Substitutions in a minibinder designed against a Veillonella ASCH domain-containing protein

Target sequence: MRALALWPIYATAVAVGDKKIEYRTWKTPYRGDILICATAKNQGKDLPRSMAICIVELYDIKPNKREAGLYDWHLRNVRLIEPFETKCKLNLYNLDCEPKIVDIHDADDIADYWESLGIIDLSDYREE

Starting binder, 66 residues: MEVEVQLSNGNFVKADVDDKGNVEIKKLYRPDPKSDDFIEIPLSDLSEEEKKEAEEAARKLYKIEQ

Modelled complex:
Amino acid sequence: MRALALWPIYATAVAVGDKKIEYRTWKTPYRGDILICATAKNQGKDLPRSMAICIVELYDIKPNKREAGLYDWHLRNVRLIEPFETKCKLNLYNLDCEPKIVDIHDADDIADYWESLGIIDLSDYREE
Amino acid sequence: MEVEVQLSNGNFVKADVDDKGNVEIKKLYRPDPKSDDFIEIPLSDLSEEEKKEAEEAARKLYKIEQ
């Protein structure tokens, strides 16, 4: 399936439904499902990294109205998956995988799910 | 902030942008004509035109993501 790498904080924002537009300097004729992969960048222990975490539909690409040369990649229909380790590549790339959909949609439930798998650490948030 | 920029010629650049707008180009890639992969090439191959395009695009990405 097609895959796209995002920094952990942006990949997480897609997974919880907060990020509906991805910004890129390039476009593609492809429309359909893309696998969202969090890169290896360390942005904190509460974010998945080096992992595929969700599927989202790329349904449109429009030129950005504020910054010439940027493109808005419009995303919808986010579906959480059983996360798996992967090494991210540039651009929109092909990854041979059969992701399993997980029927979890709420941001707090997603975080609890990832913690239960040991892929993030929420101990700093549980003291109170 | 690390950004990924595809240049108009199809080459790809990884760069860091700081909050002062300073851009440090870290890696340069060209597309592999046989696949959807990119091949890392030496930074010395980066032309002055590519550098200017990459820096401008990197600053725009930093700005939009703030």

The site consisted mostly of target loops, together with strand residues Y23, Y93 and N94. In the starting design, the binder's strands lay against target W7, T25, W26, L90 and N91, and an acidic binder loop reached K89 and N94. The binder's helix covered target Y23 and the stretch from R66 to L70. All structures and outcomes here were predicted by computation and judged at the interface, not measured. Substitutions refer to the binder, and each variant was compared with the parent sequence, meaning the best design up to that point.

D19->E/K63->R came out ahead in the prediction. Loop position 19 had no steady target contact with either residue. On the helix, K63 had packed against target E67 and formed a salt bridge with it, and R63 kept the salt bridge. Arginine's broad guanidinium group may pair better with that carboxylate, but neither substitution was tested alone. Both entered the parent sequence.

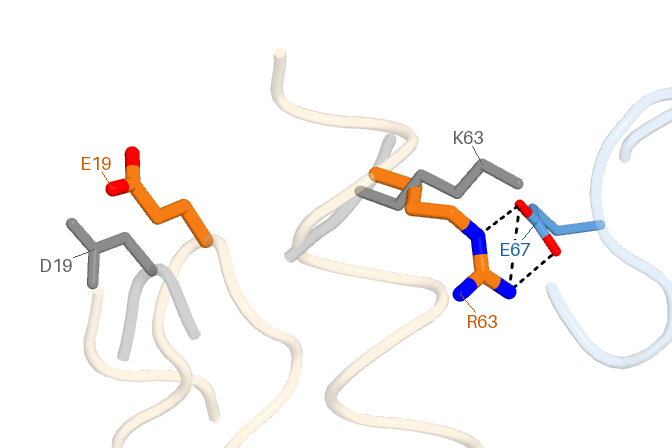
D19->E/K63->R with target E67, showing old side chains in gray, new ones in orange and target residues in blue. Throughout, dashed lines are the polar contacts of just the one model drawn; a bond that most other predictions lack is treated as absent in the text.

E65->R finished about level with the parent sequence. At the end of the helix, E65 had packed on target Y23, close to the like charge of E22. R65 formed a salt bridge with E22 and a hydrogen bond to the Y23 backbone, while binder V5 gained packing on T25. Despite the better charge match there was no clear gain, and E65 stayed.

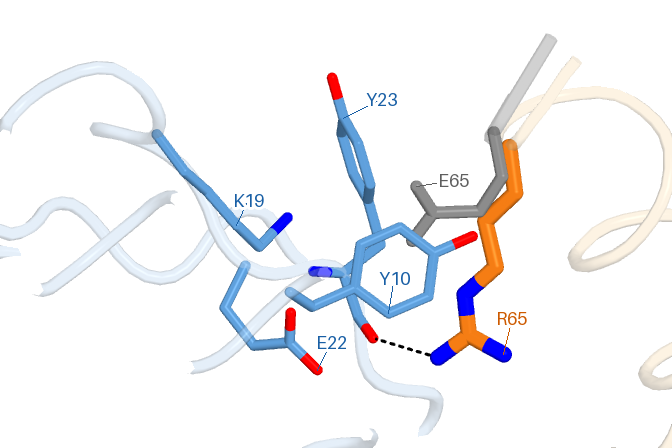
E65->R with target Y10, K19, E22 and Y23.

With K60->L, the design fell far behind, and the prediction gave no reliable binding pose. Helix residue K60 had packed on target E67 and L70 and hydrogen-bonded to the backbone of A68. Leucine is shorter and has no side-chain donor, so the position probably needed lysine's combination of a long hydrocarbon stem and a polar tip.

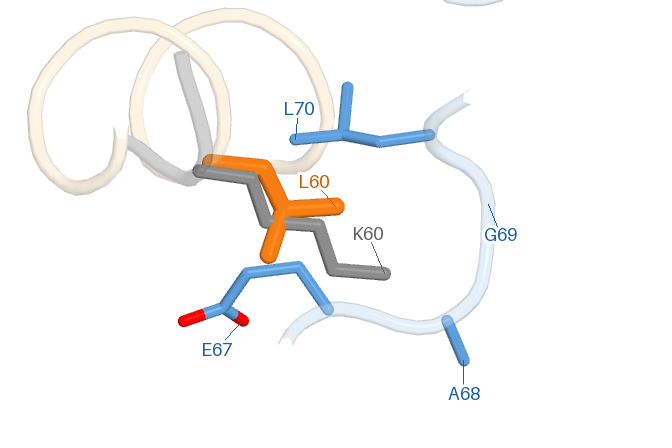
K60->L with target E67, A68, G69 and L70.

K14->Q/E65->R made little difference to the prediction and was not kept. K14, on the second strand, had only grazed target L90, and Q14 had no steady contact. This time R65 merely brushed target Y10, E22 and Y23, suggesting that its earlier salt bridge was not a dependable one.

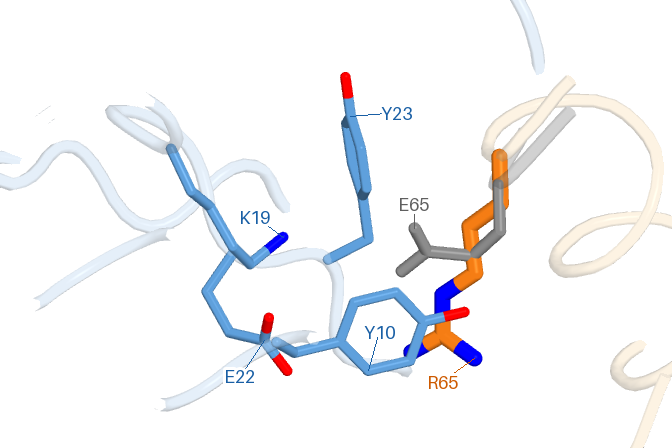
E65->R with target Y10, K19, E22 and Y23.

The prediction for F12->Y was also about even. F12, on the second strand, had packed on target W26, L90 and N91. Tyrosine preserved the packing on L90 and N91 and met W26 through a hydrogen bond instead. Either aromatic ring appeared to suit the position, and F12 was retained.

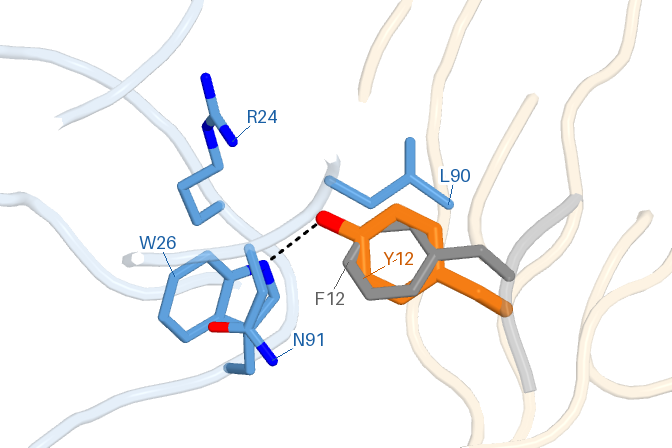
F12->Y with target R24, W26, L90 and N91.

R63->Q came out behind. The helix lost its salt bridge to target E67, and the neutral glutamine made only glancing contact with R66 and E67. New salt bridges elsewhere, from binder E4 to target R24 and binder E65 to target K19, did not make up the difference. Losing the charge pair was a plausible cause, and R63 stayed.

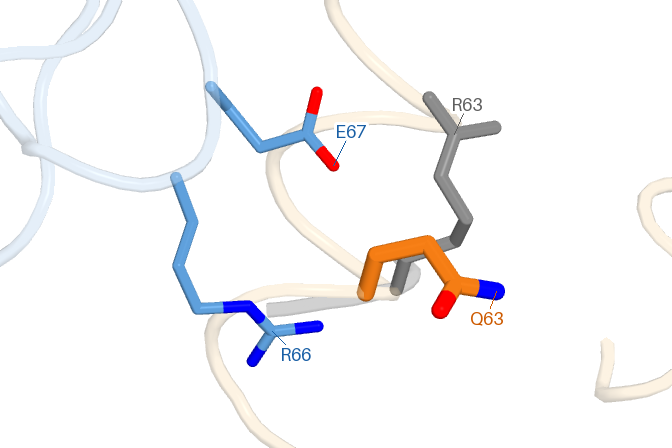
R63->Q with target R66 and E67.

E4->R placed behind the parent sequence as well. On the first strand, E4 had lightly touched target L90. R4 hydrogen-bonded to the backbone of target A5 but brought a positive charge near R24, and binder F12 lost its packing on N91. Repulsion and disturbed packing may together have outweighed the new bond.

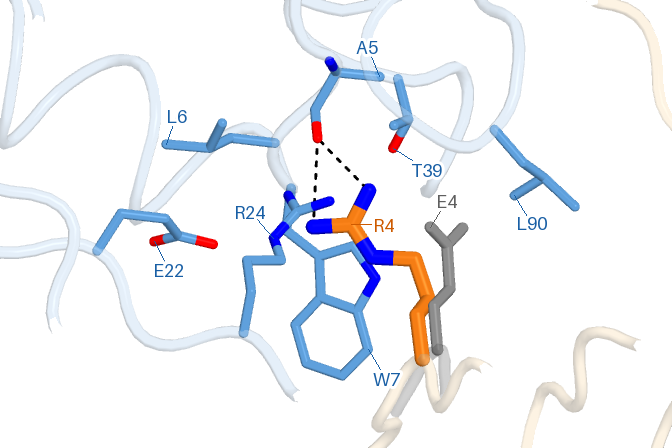
E4->R with target A5, L6, W7, E22, R24, T39 and L90.

E2->M/I64->Y ended far behind, with no trustworthy pose. In the parent sequence, first-strand E2 packed on target W7 and formed a salt bridge with K41, while helix residue I64 sat against Y23, R66 and L70. Methionine removed the charge, and tyrosine may have been too bulky for the space around I64. Either could have been responsible.

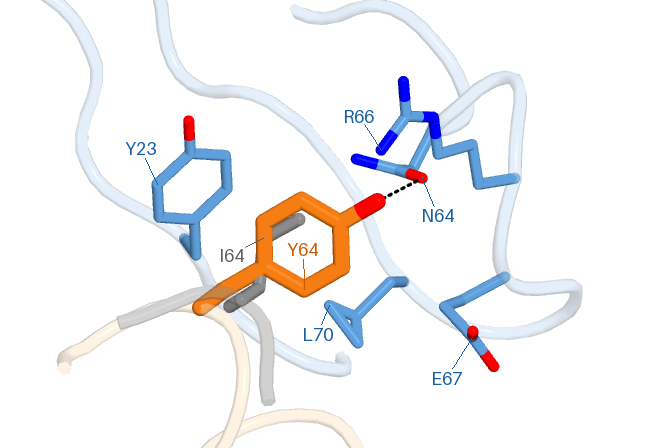
I64->Y with target Y23, N64, R66, E67 and L70.

D36->N/I64->F likewise came out far behind and could not be placed confidently on the target. Loop residue D36 had formed a salt bridge with target K89 and a hydrogen bond to the N94 backbone. Asparagine can hydrogen-bond but lacks the charge. A second setback with a ring at position 64 hinted at crowding against target Y23, R66 and L70, although the ring was again not tested alone.

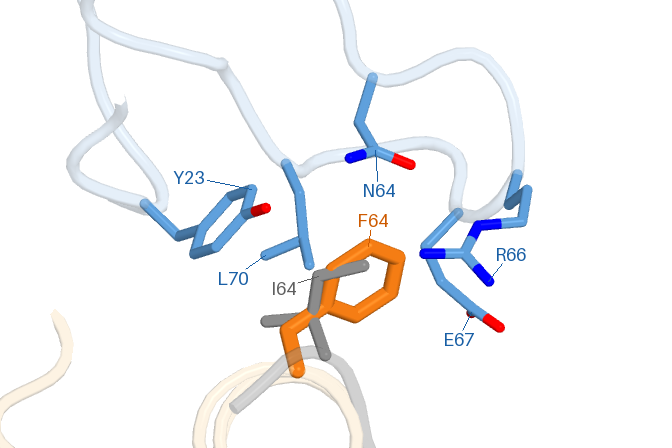
I64->F with target Y23, N64, R66, E67 and L70.

For K60->I/E65->A, the prediction put the variant far behind and left its pose unresolved. Like leucine, isoleucine could not supply the hydrogen bond from K60 to target A68. Alanine removed most of the side chain that had packed on target Y23 near E22. Since replacing K60 alone had been so costly, it was the likelier cause.

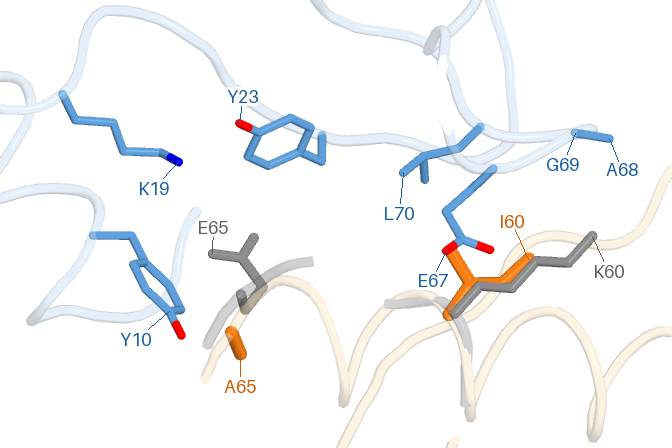
K60->I/E65->A with target Y10, K19, Y23, E67, A68, G69 and L70.

F12->V/I64->E came out behind. The smaller V12 kept packing on target L90 but no longer reached W26 or N91. E64 packed on target Y23, N64, E67 and L70, hydrogen-bonded to N64 and formed a salt bridge with R66, but lay close to the like charge of E67. Elsewhere, binder E4 gained packing on L90 and Q6 a hydrogen bond to N91. The lost ring, or a charge placed against a partly hydrophobic patch, may have cost more than these contacts returned.

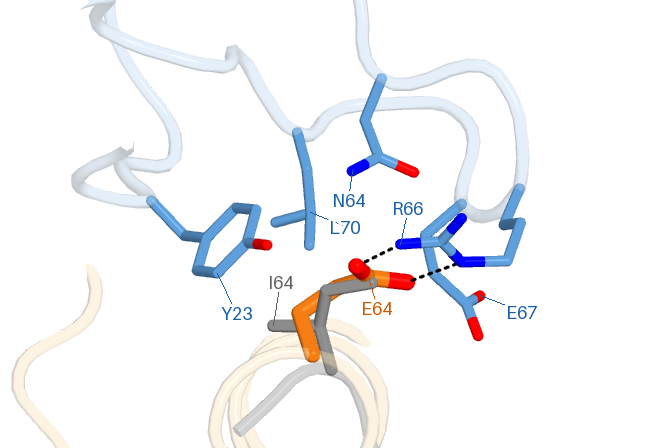
I64->E with target Y23, N64, R66, E67 and L70.

Q6->K/V23->I moved ahead in the prediction. On the first strand, K6 kept the backbone hydrogen bond to target T25 and the packing on W26 that Q6 had made, and added a hydrogen bond to N91. Binder F12 lost its packing on W26. Binder position 23, on the third strand, had no steady target contact before or after. Lysine's longer reach offered the more direct explanation, though its effect was not isolated. Both substitutions joined the parent sequence.

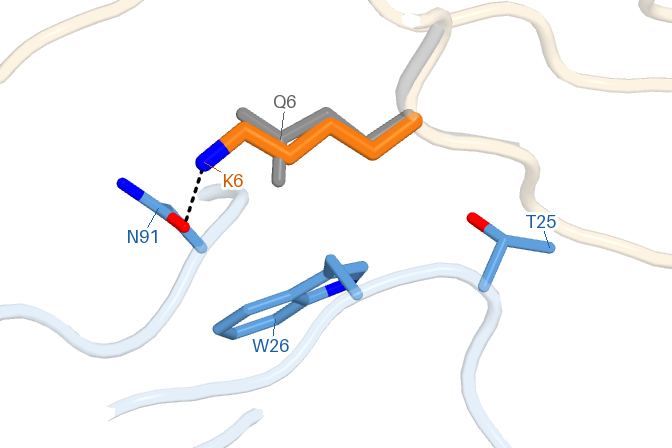
Q6->K with target T25, W26 and N91.

R63->I/E65->Q was roughly tied with the new parent sequence and was not adopted. I63 gave up the salt bridge to target E67 and only skimmed R66 and E67. Position 65 shifted its packing from target Y23 to Y10, and binder M1 gained packing on W7. The salt bridge was therefore not indispensable, although the other changes may have offset its loss.

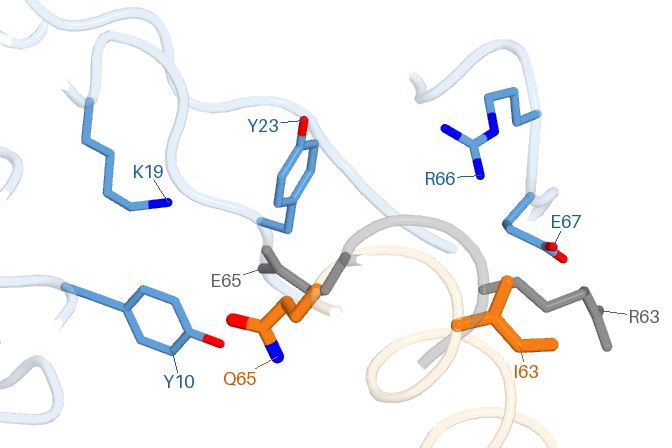
R63->I/E65->Q with target Y10, K19, Y23, R66 and E67.

V3->T/F38->K dropped far behind, without a dependable pose. V3, on the first strand, had made only marginal contact with target W7, whereas F38, on the fourth, had packed on L90 and N91. Replacing a ring with a charged chain beside a leucine seemed the more damaging change, but threonine could also have contributed.

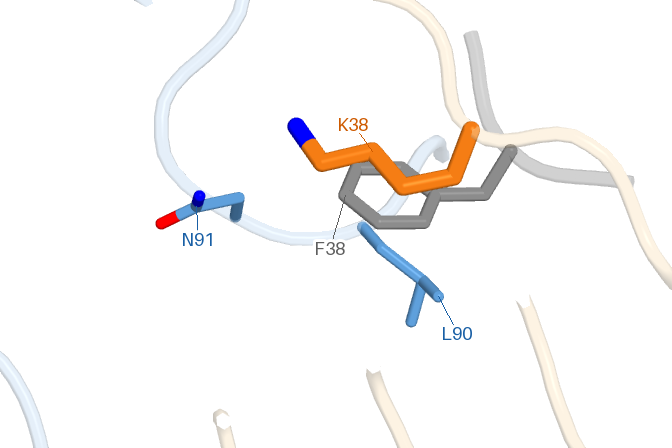
V3->T/F38->K, showing position 38 with target L90 and N91.

V17->A came out ahead and was carried into the parent sequence. Neither valine nor alanine at this second-strand position had steady contact with the target, so the contacts did not explain the gain. A subtle adjustment within the binder's own fold was one possibility.

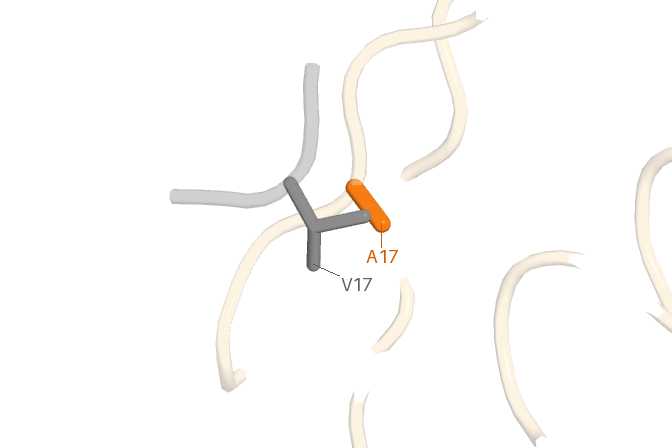
V17->A, with no target residue close enough to be drawn.

K6->W/F38->Q landed far behind, and its placement on the target was uncertain. K6 had contacted target T25, W26 and N91. Tryptophan could in principle keep the backbone bond to T25, but its rigid bulk may have fitted poorly between W26 and N91. Glutamine again removed the F38 ring from L90 and N91. The two effects could not be separated.

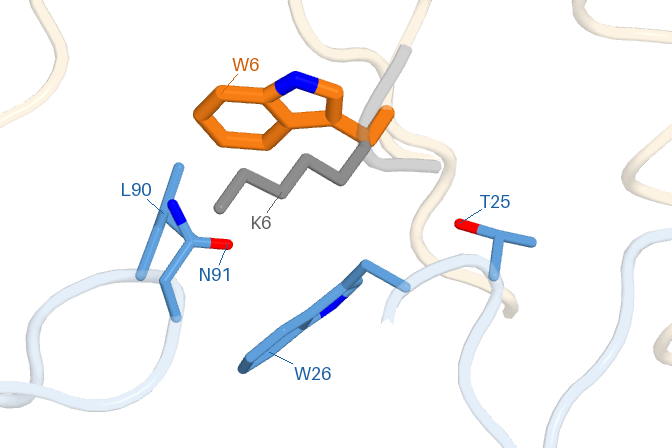
K6->W/F38->Q, showing position 6 with target T25, W26, L90 and N91.

The best design overall carried Q6->K/V17->A/D19->E/V23->I/K63->R. It came out far ahead of the starting binder in the prediction, with a confidently modelled interface.

Final binder: MEVEVKLSNGNFVKADADEKGNIEIKKLYRPDPKSDDFIEIPLSDLSEEEKKEAEEAARKLYRIEQ

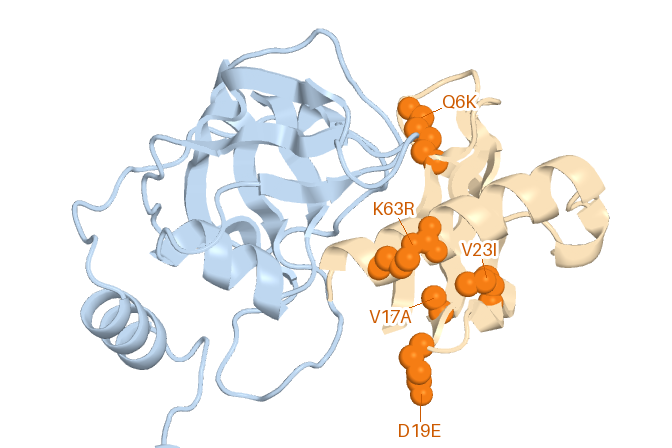
The final complex, with the target in pale blue, the binder in pale orange and side chains that differ from the start as orange spheres.

On the binder's helix, the predictions favored K60, which packed on target E67 and L70 and bonded to the A68 backbone. Aliphatic L61 and I64 covered target Y23 and L70. Arginine suited position 63 opposite E67, though isoleucine was tolerated alongside E65->Q. Position 65 accepted arginine without benefit.

On the strands, the favored designs kept aromatic residues at 12 and 38 against target L90 and N91, supported by Y29 on L90, with phenylalanine or tyrosine serving at 12. They paired the backbone of position 6 with target T25, while its lysine side chain reached W26 and N91. Acidic residues faced target lysines, E2 at K41 and D36 and D37 at K89.

The predictions argued most directly against leucine at 60, arginine at 4 and glutamine at 63. Rings or glutamate at 64, polar residues at 38, valine at 12, tryptophan at 6 and loss of the acid at 2 or 36 also looked best avoided, although each was tested only together with another substitution.